# Minibinder variants against an acyl carrier protein

The target is the acyl carrier protein from Alienimonas.

Target sequence: MTASQASPDAAHPAPAIRAFVHEQFPLAAQRDLSDDDSLLDSGAVDSLGILDLVGFLESRFEIQIADEDVVGEHFDSVAAMAEFVESKRAGI

Starting minibinder: RDRLRRIFLRFLDEVEEELDEAGGEEDDEVIREARDLLRKMRKAIDDDPEFIRLLRRFKALIERRQ

In silico complex, binder last:
């Protein structure tokens, strides 16, 4: 198994979130930020970008994100968002 | 200590600078509405749900004009 595909589960959110982040926020791609790197501290994502991420996650993964869920703990990195999405989809 | 608060404050400063460059009180109602939302967002900076609600309104405003 190659390192590029650590899991065969295509339902994992991180690859899709990573792709969106790198396409929508050029600084994240230019700095080659990893899934664990802070998007907020790096300046790669701004305030409107946070809303774009919320909309993407809701649409792509068919979840609902309350305004109170929009906190740094969930949106600080690709990995954090992936974990948040998994918790929302598995919460039942 | 919330990293989003820092990002939100930076955003508000940048928007204010852009609005100042676009001009003052003219017949441009979009500029006026944007300034009003900016003022409300600054007042709501410590009210997270309210700030997010206002931010969504601001985004909708600029997307309608673009």
């Amino acid at each position: 198994m190659t390192a590029s595909q650590a899991s065969p589960d295509a339902a994992h959110p991180a690859p899709a979130i990573r792709a969106f982040v790198h396409e929508q926020f050029p600084l994240a791609a230019q700095r080659d930020l990893s899934d664990d790197d802070s998007l907020l501290d790096s300046g790669a994502v701004d305030s409107l970008g946070i809303l774009d991420l919320v909309g993407f996650l809701e649409s792509r993964f068919e979840i609902q994100i309350a305004d109170e869920d929009v906190v740094g703990e969930h949106f600080d990195s690709v990995a954090a968002m992936a974990e948040f999405v998994e918790s929302k989809r598995a919460g039942i | 200590r919330d990293r989003l608060r820092r990002i939100f404050l930076r955003f508000l400063d940048e928007v204010e600078e852009e609005l100042d460059e676009a001009g003052g009180e003219e017949d441009d109602e979009v500029i006026r509405e944007a300034r009003d939302l900016l003022r409300k967002m600054r007042k709501a900076i410590d009210d997270d749900p309210e700030f997010i609600r206002l931010l969504r309104r601001f985004k909708a405003l600029i997307e309608r004009r673009q």

All structures and binding effects described here are computed, not measured.

## 1. K59W

Binder Lys59, in helix 3, packs against target Leu48 and Leu51 and forms a salt bridge with target Asp52. With K59W, engagement will likely be impaired, and the starting design remains the current lead. No reliable pose emerges, but tryptophan cannot supply the charge that pairs with Asp52.

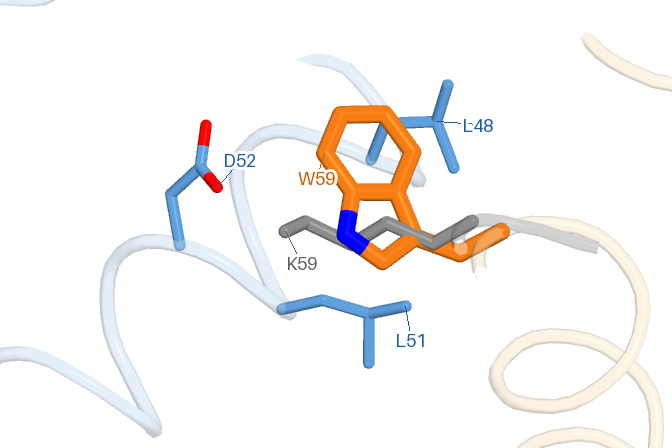
K59W near target Leu48, Leu51 and Asp52, with the old side chain gray, the new one orange and target residues blue. Each close-up shows one of several predicted models, with close polar atoms joined by dashes; the description keeps to bonds found in a majority of the models.

## 2. L55F

Binder Leu55, also in helix 3, rests against target Ser47, Leu48 and Leu51. By the model's reckoning, L55F binds far more weakly than the current lead. Its placement is uncertain; a rigid ring may fit this patch less well than leucine.

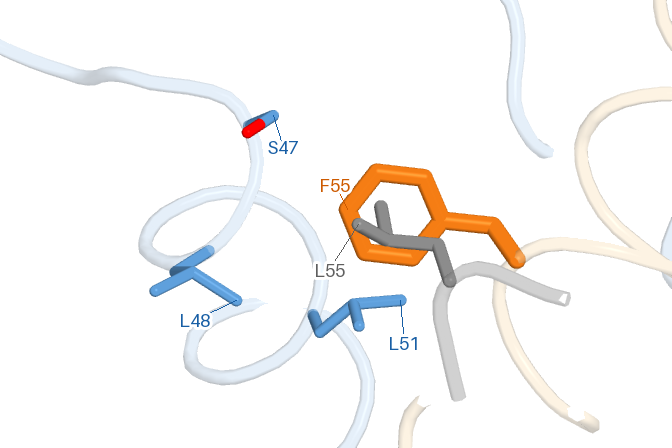
L55F near target Ser47, Leu48 and Leu51.

## 3. F11I+R53M

Binder Phe11, in helix 1, lies against target Ser47 and Leu48, while binder Arg53, in helix 3, grazes target Asp67. F11I+R53M is predicted to hurt binding severely. No dependable pose results, and the loss of an aromatic surface cannot be separated from the loss of a charge.

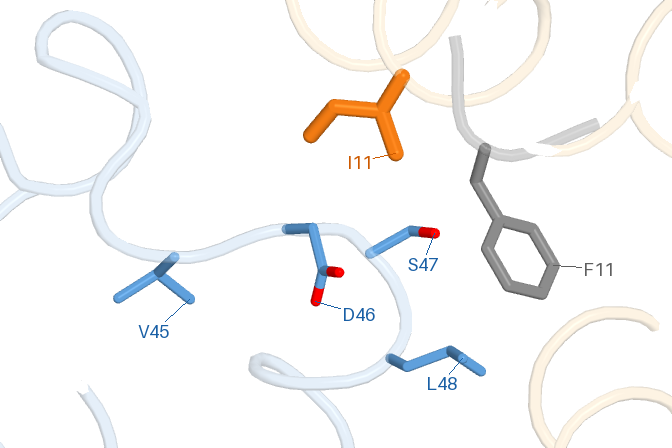
F11I near target Val45, Asp46, Ser47 and Leu48.

## 4. F11D+L55H

Binder Phe11 and Leu55 both cover target Ser47 and Leu48. In F11D+L55H, the predicted interaction is greatly weakened. The model cannot place the binder with confidence, plausibly because two polar residues now face a largely nonpolar patch.

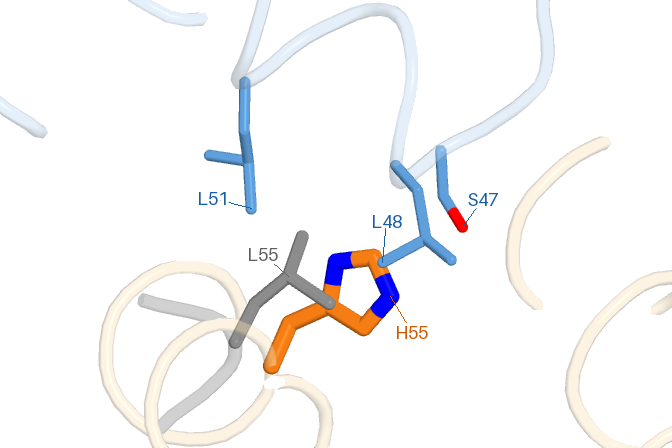
L55H near target Ser47, Leu48 and Leu51.

## 5. P49A+K59R

Binder Pro49, in helix 3, only brushes target Asp67, and binder Lys59 pairs with target Asp52. With P49A+K59R, engagement will likely be enhanced, and this variant becomes the current lead.

Ala49 packs against target Asp67 and Glu68, while Arg59 keeps the salt bridge and both leucine contacts. Binder Glu63 no longer sits near the like-charged target Asp52. Closer packing and reduced repulsion may both contribute, but neither mutation is tested alone.

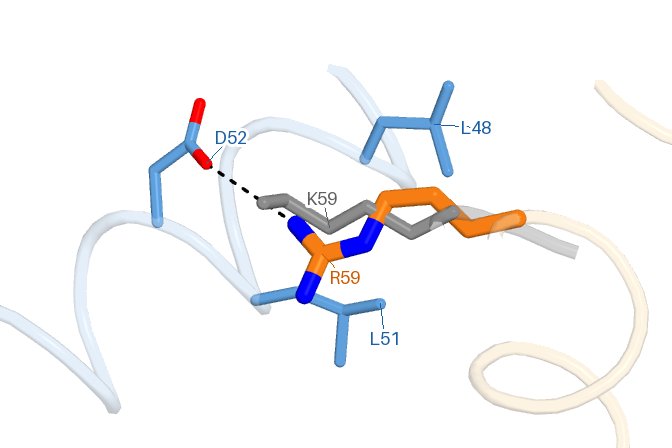
K59R near target Leu48, Leu51 and Asp52.

## 6. I7T+D48E

Binder Ile7, in helix 1, touches target Leu40, Asp46 and Ser47, with a backbone hydrogen bond to Ser47. Binder Asp48, in helix 3, contacts target Val71. The model rates I7T+D48E a stronger binder, making it the current lead.

Thr7 keeps the Asp46 contact and the hydrogen bond, while Glu48 only skims target Val70 and Val71. Binder Arg3 gains packing with target Ser38, and binder Ile52 with target Leu51, although some other contacts lapse. Threonine may suit its polar neighbors, but the credit belongs to the pair.

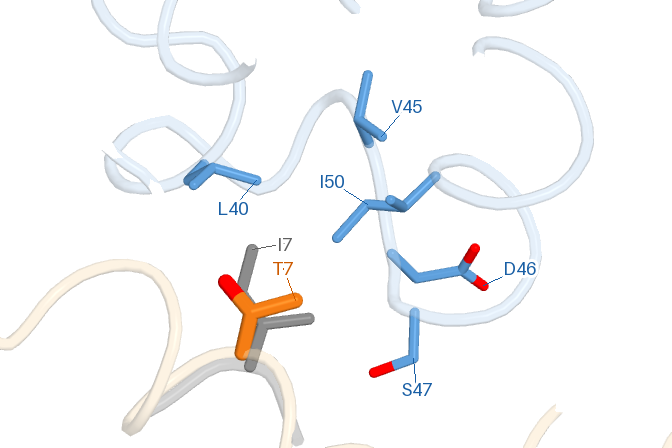
I7T near target Leu40, Val45, Asp46, Ser47 and Ile50.

## 7. L4K+F8Y

In helix 1, binder Leu4 nestles against target Leu40, Val71 and Gly72, and binder Phe8 lightly touches target Ser47 and Ile50. L4K+F8Y is expected to harm binding greatly. No trustworthy pose is found. Placing a charge in Leu4's hydrophobic site is a plausible cause, though the tyrosine hydroxyl may also interfere.

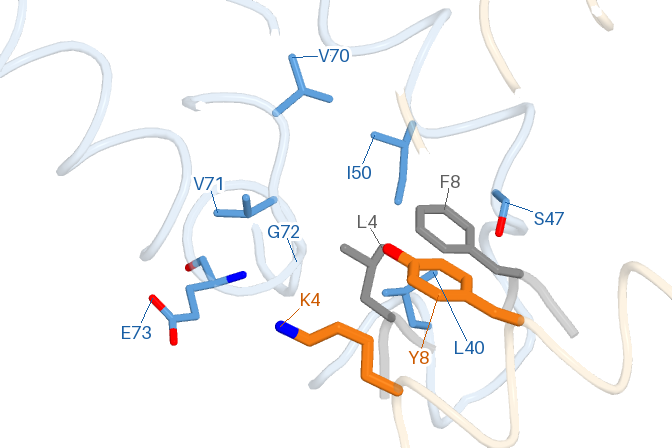
L4K+F8Y near target Leu40, Ser47, Ile50, Val70, Val71, Gly72 and Glu73.

## 8. R1L+R59G

Binder Arg1, at the N-terminus, forms a salt bridge with target Asp76, as binder Arg59 does with target Asp52. In R1L+R59G, the modelled interaction is weakened. Both bridges disappear: Leu1 makes no lasting contact, and Gly59 hardly reaches target Leu48. Glycine also gives up side-chain packing and may destabilize helix 3.

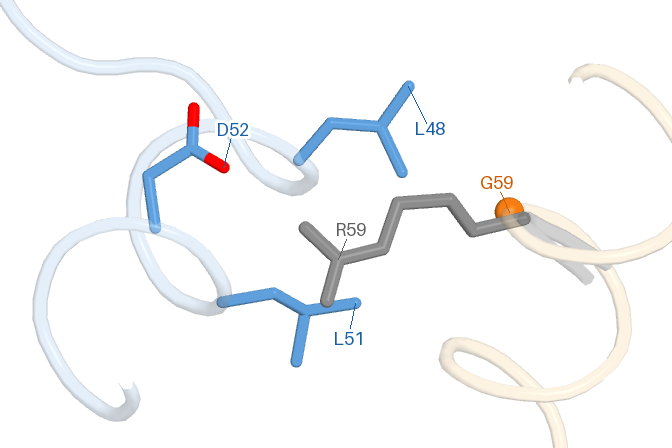
R59G near target Leu48, Leu51 and Asp52.

## 9. R53K+R59F

Binder Arg53 grazes target Asp67 and Glu68, while binder Arg59 spans target Leu48, Leu51 and Asp52. With R53K+R59F, engagement will likely be impaired.

Lys53 still brushes Asp67. Phe59 keeps both leucine contacts but loses the salt bridge, and binder Thr7 loses its hydrogen bond. Nonpolar packing alone seems insufficient at position 59, although R53K may share responsibility.

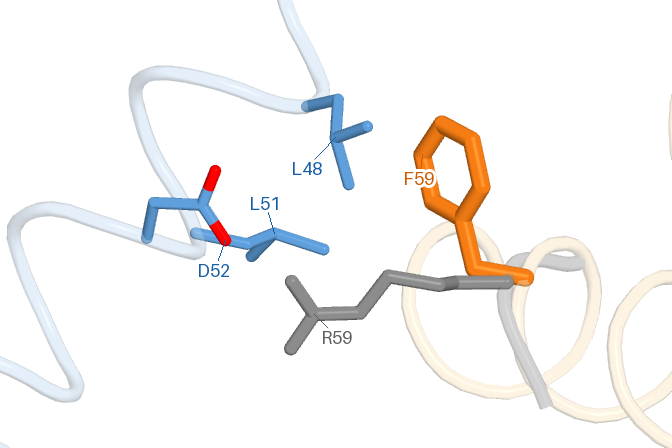
R59F near target Leu48, Leu51 and Asp52.

## 10. R1E+L4F

Binder Arg1 pairs with target Asp76, and binder Leu4 sits against target Leu40, Val71 and Gly72. By the model's reckoning, R1E+L4F binds more weakly than the current lead.

Phe4 extends its contacts to target Ile50, Val70 and Phe75, while Glu1 loses the bridge and lies near target Glu73. Charge repulsion may outweigh the added packing, or the ring may crowd the site.

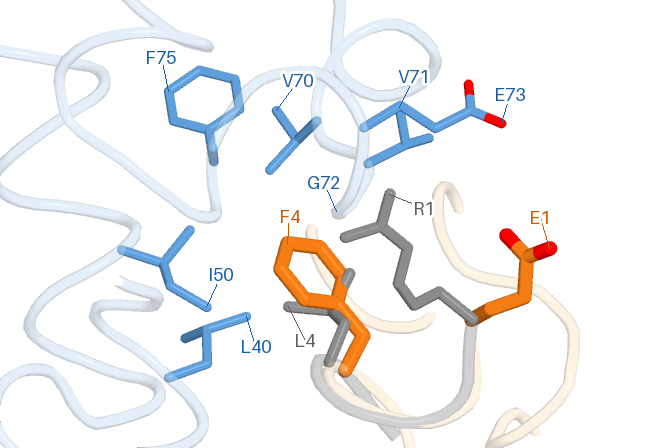
R1E+L4F near target Leu40, Ile50, Val70, Val71, Gly72, Glu73 and Phe75.

## 11. L55K

Binder Leu55 covers target Ser47, Leu48 and Leu51. L55K is predicted to damage binding heavily. The pose is unresolved, but burying a charge against two leucines is probably costly, even on an acidic target.

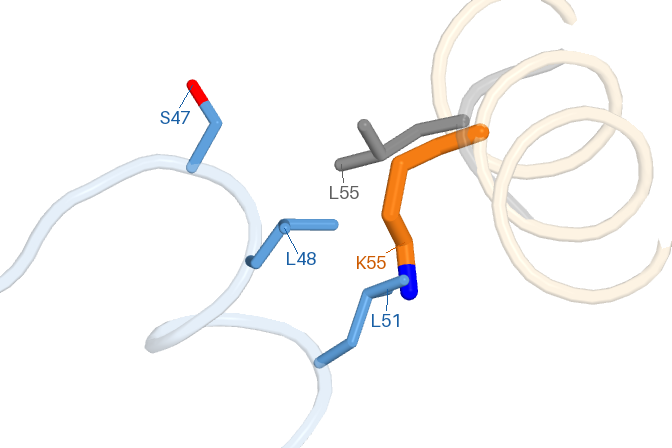
L55K, laid onto the earlier design's pose, near target Ser47, Leu48 and Leu51.

## 12. F8S+R59W

Binder Phe8 sits at the edge of target Ser47 and Ile50, and binder Arg59 bridges to target Asp52. In F8S+R59W, the computed interaction is greatly weakened. No reliable pose forms. Tryptophan again removes the charge at position 59, and serine may deprive the binder's own core of packing.

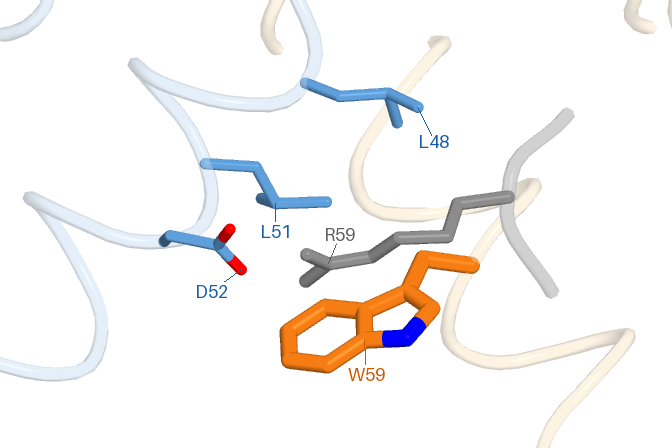
R59W near target Leu48, Leu51 and Asp52.

## 13. R1S

Binder Arg1 forms a salt bridge with target Asp76. With R1S, engagement will likely be enhanced, and this variant becomes the current lead.

Ser1 gives up the bridge and only brushes target Gly72, so the contacts do not explain the gain. That bridge appears dispensable, which suggests that its loss alone does not account for variants 8 and 10.

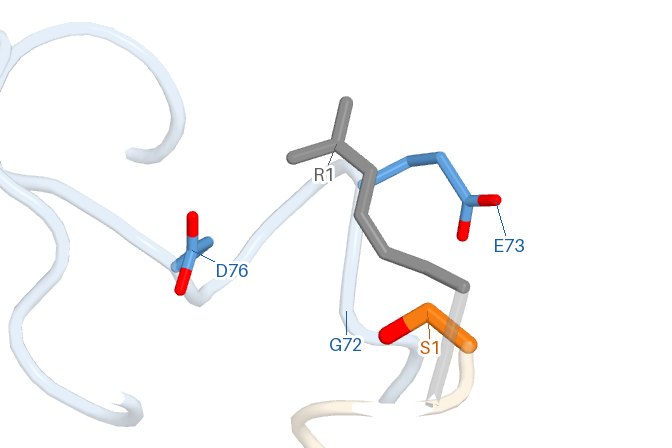
R1S near target Gly72, Glu73 and Asp76.

## 14. L12V+G23A

Neither binder Leu12, in helix 1, nor binder Gly23, in a loop, makes sustained contact with the target. The model rates L12V+G23A about as good a binder as the current lead, which is retained. Both new residues also stay off the interface, probably explaining the similar result.

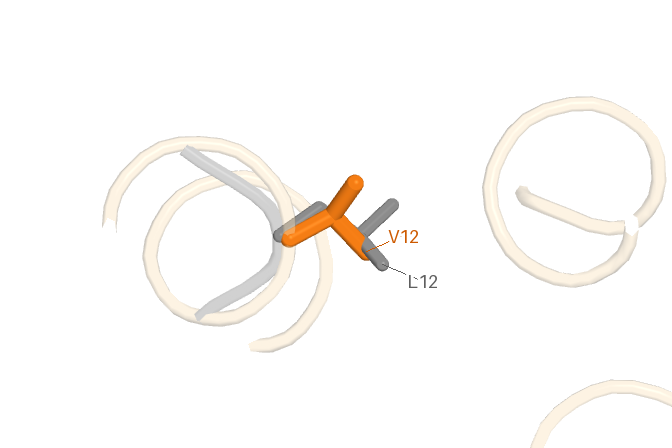
L12V, with no target residue close enough to be drawn.

## 15. L55F+R56K

Binder Leu55 contacts target Ser47, Leu48 and Leu51. Its neighbor Arg56 lies along target Leu51 and pairs with target Asp67. L55F+R56K is expected to hurt binding severely.

Both new residues keep these contacts, but binder Ile52 loses target Leu51, and binder Arg53 loses a salt bridge with target Glu68. Given variant 2, phenylalanine is the likelier cause, perhaps by shifting helix 3.

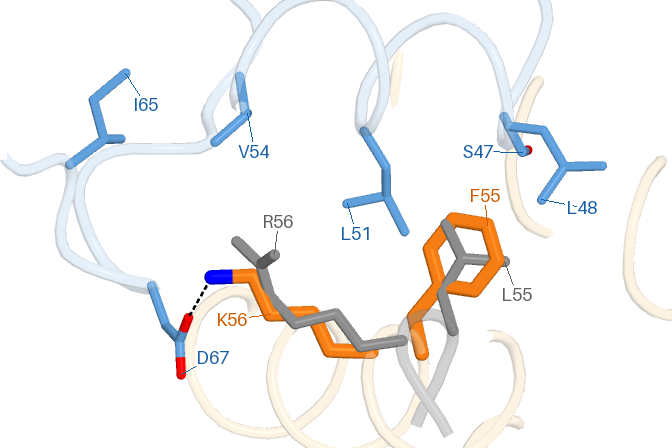
L55F+R56K near target Ser47, Leu48, Leu51, Val54, Ile65 and Asp67.

## 16. S1A+R59H

Binder Ser1 grazes target Gly72, while binder Arg59 engages target Leu48, Leu51 and Asp52. In S1A+R59H, the predicted interaction is greatly weakened.

Ala1 has no stable contact. His59 keeps the leucine contacts but not the salt bridge, and the bridge from binder Arg53 to target Glu68 also disappears. Histidine is probably too short and too rarely charged to replace arginine, though S1A may contribute.

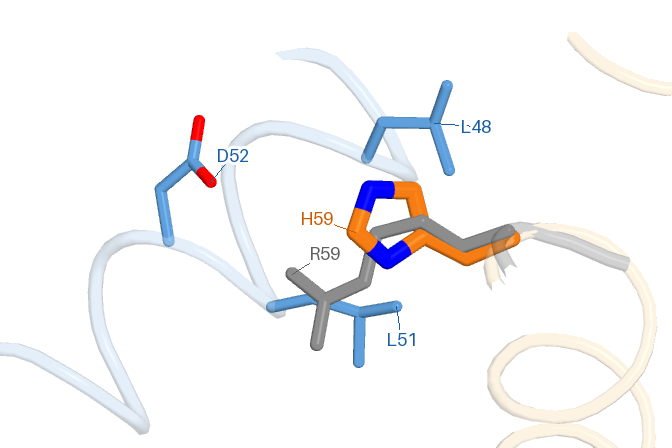
R59H near target Leu48, Leu51 and Asp52.

## Final design and target preferences

The best design is variant 13, carrying R1S+I7T+D48E+P49A+K59R. It is predicted to bind far better than the starting design, with a confidently modelled interface.

Final sequence: SDRLRRTFLRFLDEVEEELDEAGGEEDDEVIREARDLLRKMRKAIDDEAEFIRLLRRFRALIERRQ

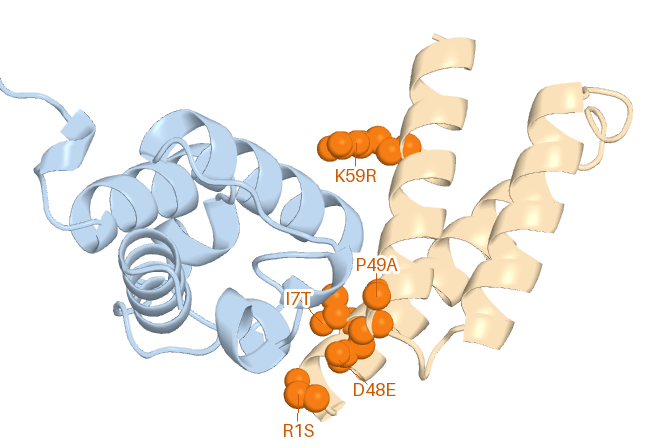
The final complex, with the target pale blue, the binder pale orange and side chains that differ from the start as orange spheres.

The predictions favor a hydrophobic center bordered by positive charges. Binder Leu55 and Phe11 cover target Ser47 and Leu48, binder Leu4 meets target Leu40 and Val71, and binder Ile52 meets target Leu51 and Val70. Leucine is preferred at position 55 over both phenylalanine and lysine; evidence at positions 4 and 11 comes only from paired mutations.

Binder position 59 favors a long, positive side chain that crosses the target's leucines to reach Asp52. Binder Arg3, Arg6, Arg53 and Arg56 supply further salt bridges, collectively to target Asp41, Asp76, Glu68 and Asp67. At the margins, the model favors binder Ser1 and, as pairs, Thr7 with Glu48 and Ala49 with Arg59.

The predictions argue against charges in the hydrophobic center, an aromatic ring at binder position 55 and uncharged residues at position 59. Extra contacts or salt bridges do not by themselves ensure better predicted binding.